# Substitutions in a nanobody against a clostridial phosphotransferase IIB subunit

The starting design is a 123-residue nanobody with no reliably predicted position on its target, the lactose/cellobiose-specific IIB subunit of a Clostridium phosphotransferase system. All structures and outcomes here are computed, not measured.

Target sequence: MKIVLVCLNGMSTGDLVNKMNKISIEKNLDLDITGVGYTDIVKEIDGASVILLGPQVKHYIRKVREMAEPKEIPVQIIDHITYGMRNADKVIDLALNIAKK

Starting design: QVQLQESGGGLVQAGGSLRLSCAASGRTFNLKVMGWFRQAPGKEREFVTAIRWKDGSTNYADSVKGRFTISRDNAKNTAYLQMNSLKPEDTAVYYCAGTFVNYFGPRTQYLYWGQGTQVTVSS

Numbering runs sequentially along each chain, without an antibody scheme. Target residues are labelled as such, and all others belong to the binder. Each mutant derives from the incumbent, the best design so far.

## The CDR1 and CDR3 loops

The first mutant puts N102R and G105D into CDR3, where the old residues have no assignable contacts. It is predicted to be by far the stronger binder and becomes the incumbent. R102 forms salt bridges with target D40 and E44, and D105 rests on target M11. Charge pairing plausibly anchors the loop, although neither substitution is isolated.

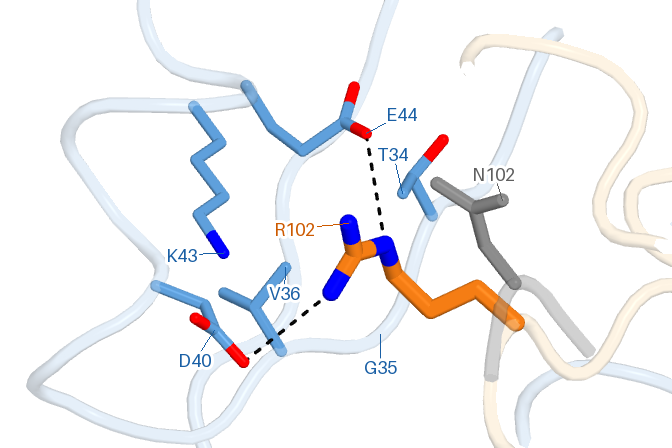
N102R near target D40, K43 and E44, with the old side chain gray, the new one orange and target residues blue. In every panel, a dashed line is a polar contact in that particular model; the description keeps to bonds found in a majority of the models.

R27N, R102K, L111F and Y112F follow. Besides the R102 bridges, they affect R27 contacts with target I25, N28 and D30, L111 packing against target N18, and a glancing Y112 contact with target I25. This binder is expected to attach far less firmly and is discarded. No dependable placement emerges, perhaps because both arginines are gone.

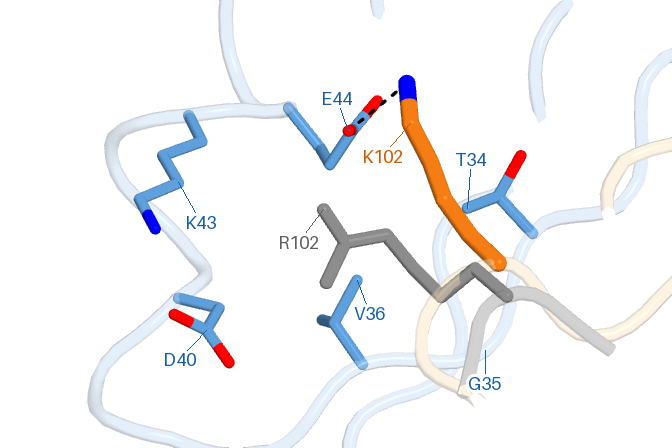
R102K near target D40, K43 and E44.

The next mutant combines K32R, V101T and L111A. K32 pairs with target D32 and lies against target T34, while V101 meets target G14 and L111 target N18. The set is expected to strengthen the complex and is carried forward. R32 bridges both target D32 and E44, despite the nearby positive charge of target K2. T101 meets target V17, and backbone hydrogen bonds join A111 to target K22 and F100 to target T34. These gains apparently outweigh lost salt bridges from R27 and K54.

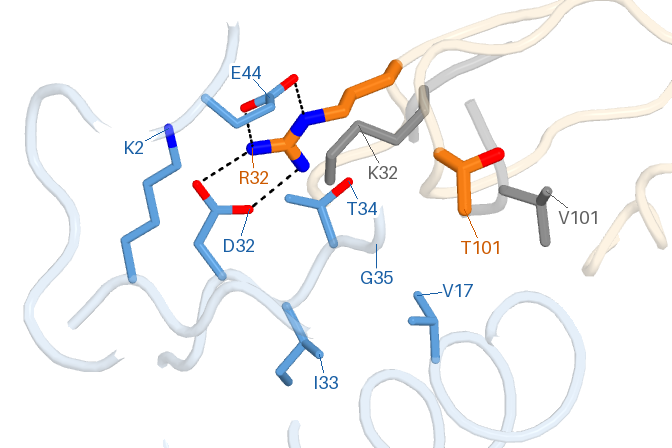
K32R and V101T with target V17, D32, T34 and E44.

R32K, R102S and Y103V replace both arginines paired with target E44, and a tyrosine that covers target G10, V36 and D40 and hydrogen-bonds to target G37 and D40. In silico, they should lower affinity sharply, so the incumbent stays. K32 bridges only target D32, S102 has no steady partner, and V103 just grazes target G10. The shorter side chains probably lack reach.

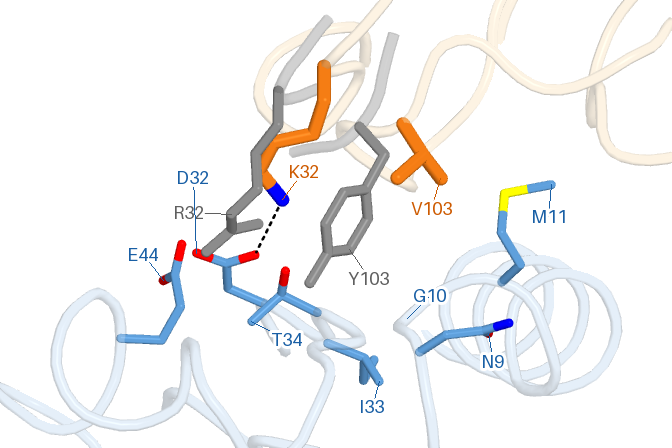
Y103V and R32K with target G10, D32 and E44.

F29K, R102Y, D105Y and Y112A come next. F29 has no steady contact, R102 meets target K43 and E44, D105 target M11, and Y112 target K22. The mutant is modelled as the weaker binder and is dropped. K29 pairs with target D30 and Y102 hydrogen-bonds to target K43, but this seemingly fails to repay the lost R102 bridge and contacts with target K22.

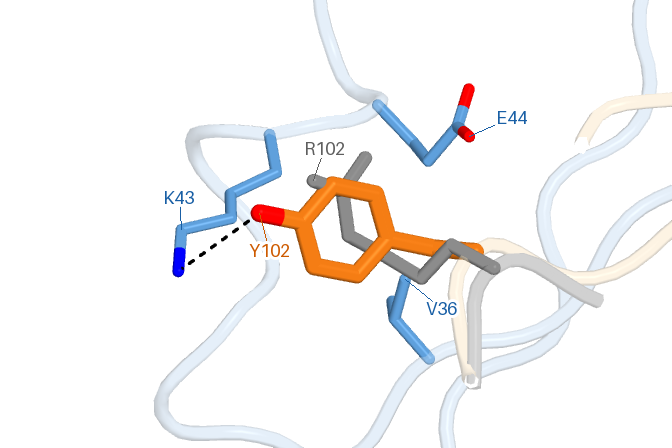
R102Y beside target V36, K43 and E44.

R32Y, R107H and Y112S alter residues that respectively bridge target D32 and E44, brush target M11 and lean on target K22. The binder is predicted to attach much less firmly and is not kept. It cannot be placed reliably, possibly because tyrosine offers the two acids no countercharge.

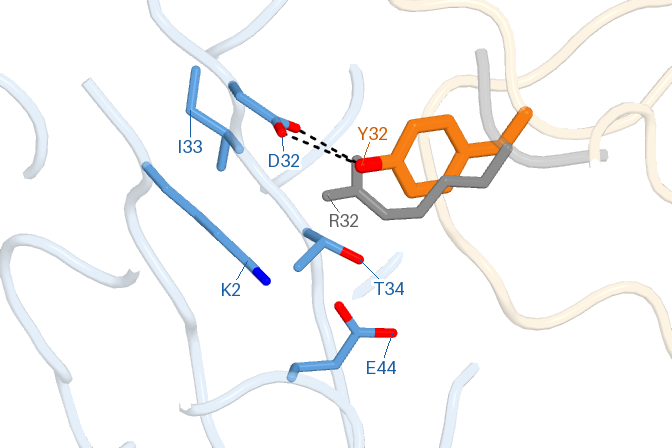
R32Y beside target K2, D32 and E44.

R102G, D105T and A111G change the residues facing target K43 and E44, target M11, and target N18 and K22, respectively. They are expected to weaken the complex greatly and are rejected. Both glycines only skim the surface, and T105 holds no steady contact. Lost side chains and a more flexible loop may both contribute.

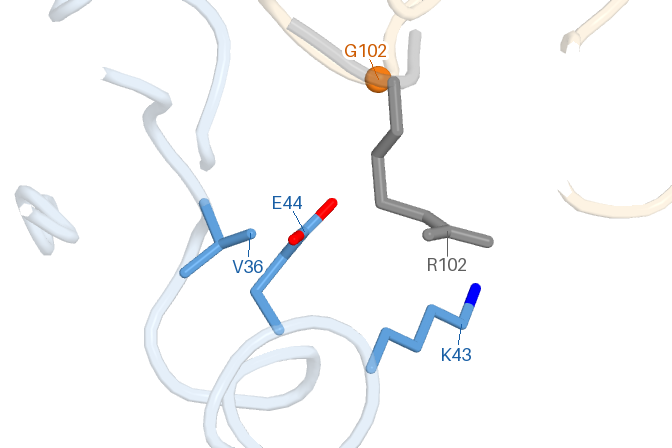
R102G beside target V36, K43 and E44.

## The aromatic residues of CDR3 and their surroundings

Another mutant carries R32N, F100Y, T108I and Y112F. F100 lies against target N18 and N21, with a backbone hydrogen bond to target T34. R32 holds its two bridges, T108 grazes target M11, and Y112 meets target K22. In silico, affinity should fall steeply, and the incumbent stands. No trustworthy complex is obtained, so lost charge and an ill-fitting hydroxyl remain conjectures.

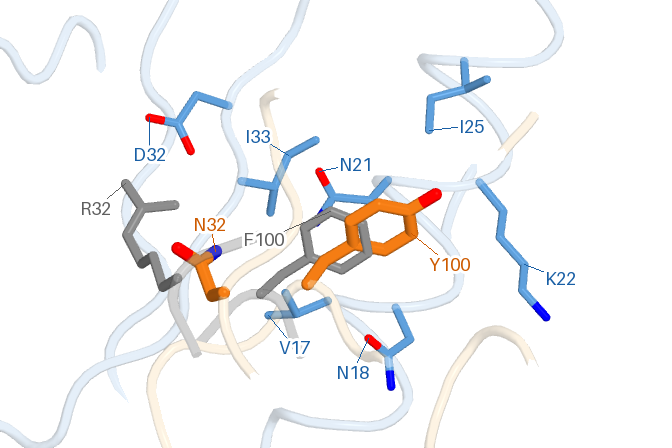
F100Y and R32N with target N18, N21 and D32.

F100E, R102Y, Q109Y and Y110L affect the F100 packing, the R102 bridge, Q109 contacts with target D15 and N18, and a faint Y110 contact with target N18. The mutant is predicted to be much the weaker binder and is set aside. Its position is unresolved; putting a carboxylate where a ring packed may be costly.

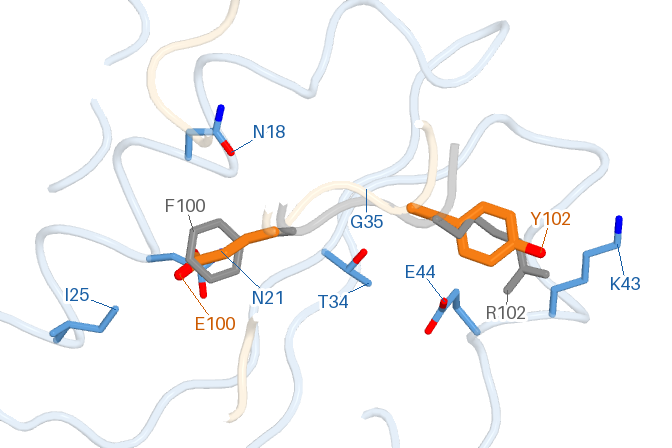
R102Y and F100E, laid onto the incumbent's pose, near target N18, N21, K43 and E44.

F100M and Y103K replace the rings lying on target N18 and N21 and on target G10, V36 and D40. The binder is expected to attach far less firmly and is discarded. It finds no convincing orientation, suggesting that flexible chains poorly replace one or both rings.

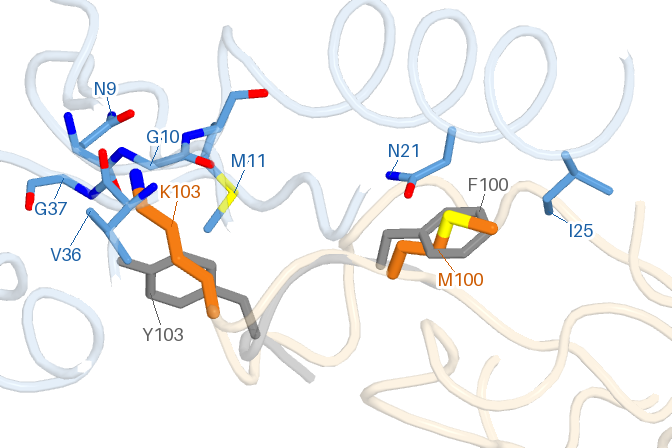
Y103K and F100M, laid onto the incumbent's pose, near target G10, N21 and V36.

R32K and Y103A revisit the bridges to target D32 and E44 and the ring over target G10 and V36. The pair is expected to weaken the complex severely and is dropped. K32 retains only target D32, A103 has no steady partner, and the F100 backbone bond moves from target T34 to N18. Losing the ring may let the loop slip, although K32 could contribute.

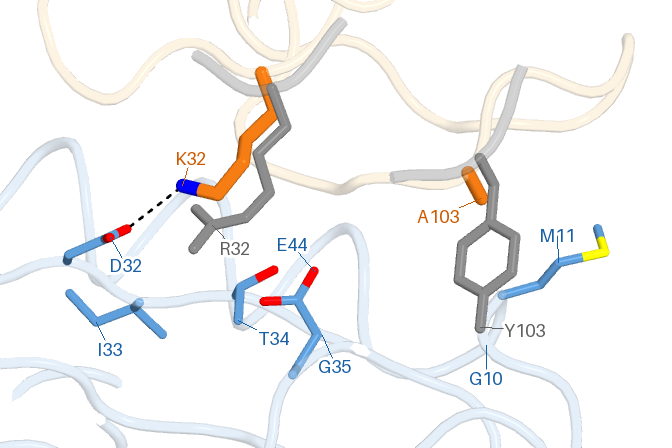
Y103A and R32K with target G10, D32 and E44.

N30Q, Y103F and Y112D involve N30, which touches target L31 and D32, Y103, which hydrogen-bonds to target G37 and D40, and Y112 on target K22. In silico, they should leave affinity about the same, and the incumbent remains. F103 loses the hydrogen bonds but packs broadly across target L8–G10, T13 and G35–G37. R102 trades its bridge for a backbone bond with target G35, and R52 pairs with target D40. The ring at 103 thus appears more important than its hydroxyl.

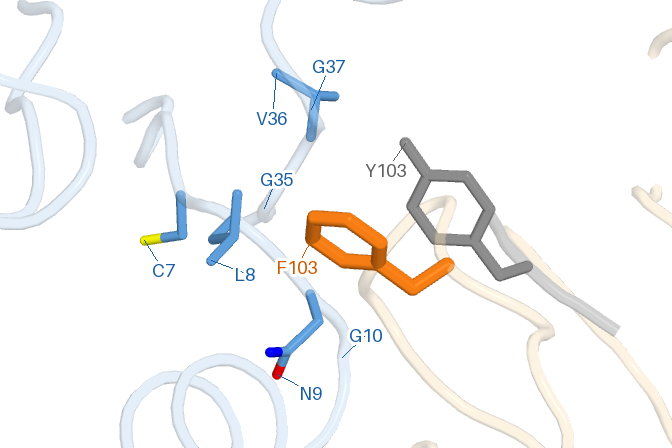
Y103F among target L8, N9, G10, V36 and G37.

F29M, F100E, R102Q and T108Y replace the unengaged F29, F100 on target N18 and N21, R102 on target K43 and E44, and T108 near target M11. The mutant is computed to be far the weaker binder and is rejected. No settled complex emerges, plausibly because ring packing and positive charge vanish together.

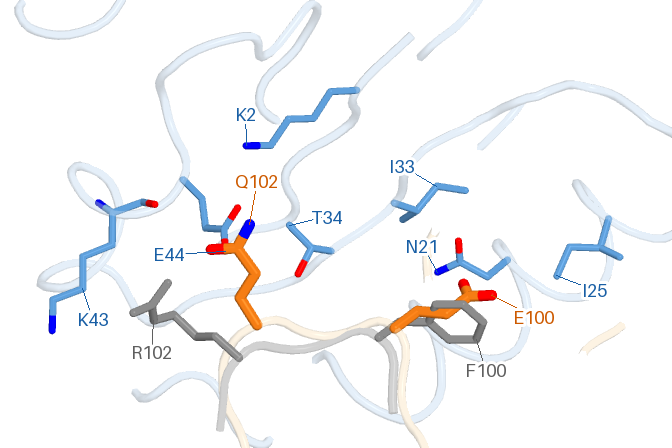
F100E and R102Q, laid onto the incumbent's pose, near target N21, K43 and E44.

F29L, F100N, D105N and Y112F again change the free F29 and packed F100, along with the partners of target M11 and K22. The binder is predicted to attach much less firmly and is not kept. Its placement is uncertain, as with the earlier F100 replacements, which implicates that ring without isolating it.

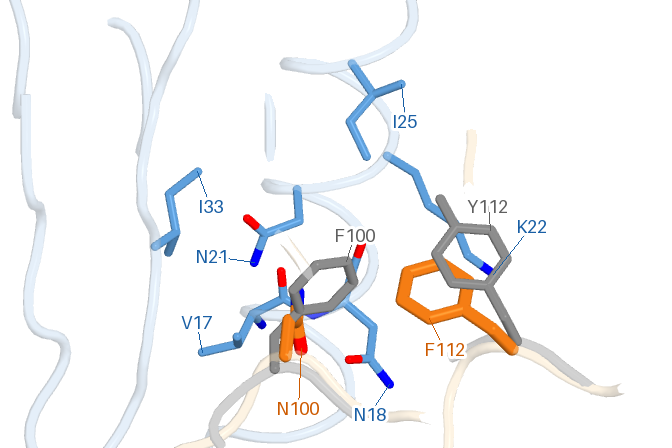
F100N and Y112F, laid onto the incumbent's pose, near target N18, N21 and K22.

## Contacts around target M11 and E44

T101I, Y103F and Q109E act where T101 meets target V17, Y103 bonds to target G37 and D40, and Q109 touches target D15 and N18. They are expected to leave the complex about as stable, so the incumbent stays. I101 and F103 pack more widely, E109 bonds to the backbone of target G10, and R52 pairs with target D40. Losing the R102 bridge and some F100 and D105 packing may cancel these gains.

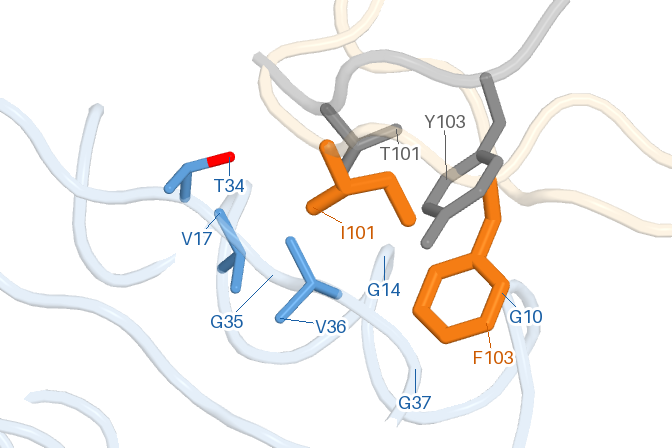
Y103F and T101I with target G10, G14, V17 and V36.

R32K, R102S and Y110N replace both arginines at target E44 and a tyrosine that brushes target N18. In silico, affinity should drop sharply, and the mutant is discarded. It lacks a reliable binding mode, consistent with one or both arginines helping to orient the binder.

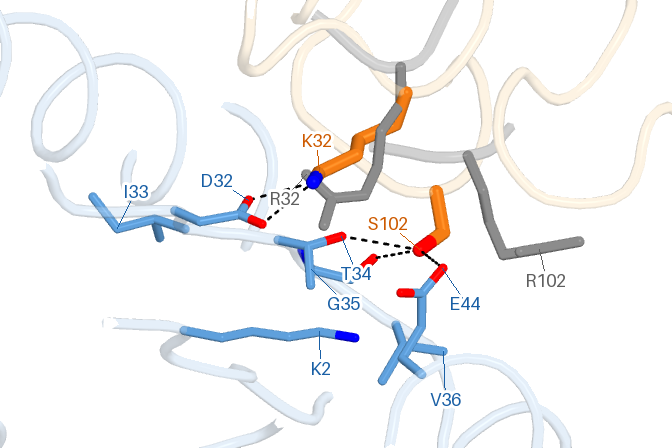
R102S and R32K with target D32, T34 and E44.

F29L, F104P, D105F and Q109P change two residues without steady contacts, plus D105 on target M11 and Q109 on target D15 and N18. The mutant is predicted to be the stronger binder and becomes the incumbent. F105 lies against target M11, P109 keeps the old contacts and adds target G14, and R102 now also packs against target E44. L29 and P104 remain unengaged. Phenylalanine may suit methionine better and the prolines may stiffen the loop, but these small contact changes do not settle the cause.

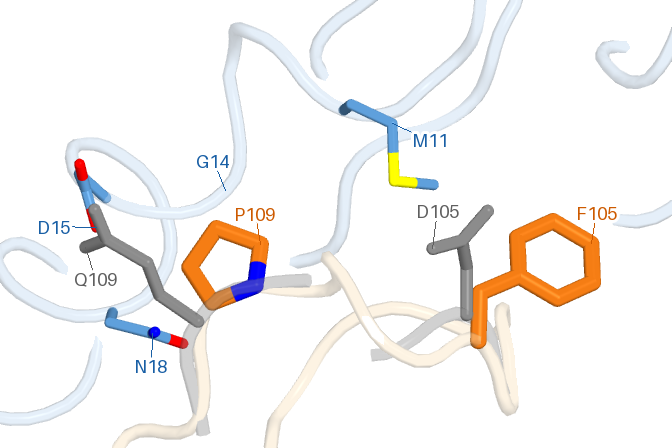
Q109P and D105F with target M11, G14, D15 and N18.

## The interface as a whole

The best design carries F29L, K32R, V101T, N102R, F104P, G105F, Q109P and L111A. It is predicted to bind far better than the start, with a confidently modelled interface.

Final sequence: QVQLQESGGGLVQAGGSLRLSCAASGRTLNLRVMGWFRQAPGKEREFVTAIRWKDGSTNYADSVKGRFTISRDNAKNTAYLQMNSLKPEDTAVYYCAGTFTRYPFPRTPYAYWGQGTQVTVSS

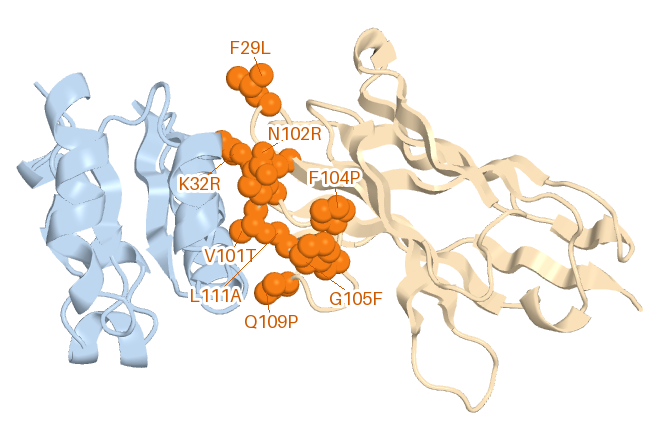
The final complex, with the target pale blue, the binder pale orange and side chains that differ from the start as orange spheres.

The predictions favor arginines at 32 and 102, both facing target E44, with R32 also reaching target D32. They favor phenylalanine at 100 against target N18 and N21, and tyrosine or phenylalanine at 103 over target G10 and V36. Around this core, the preferred design places T101 on target V17, F105 on target M11, P109 on target G14 and D15, and A111 by target N18 and K22.

They disfavor replacing either arginine, even with lysine, exchanging F100, even for tyrosine, and removing the ring at 103. Because every mutant combines substitutions, these preferences are inferences from recurring patterns.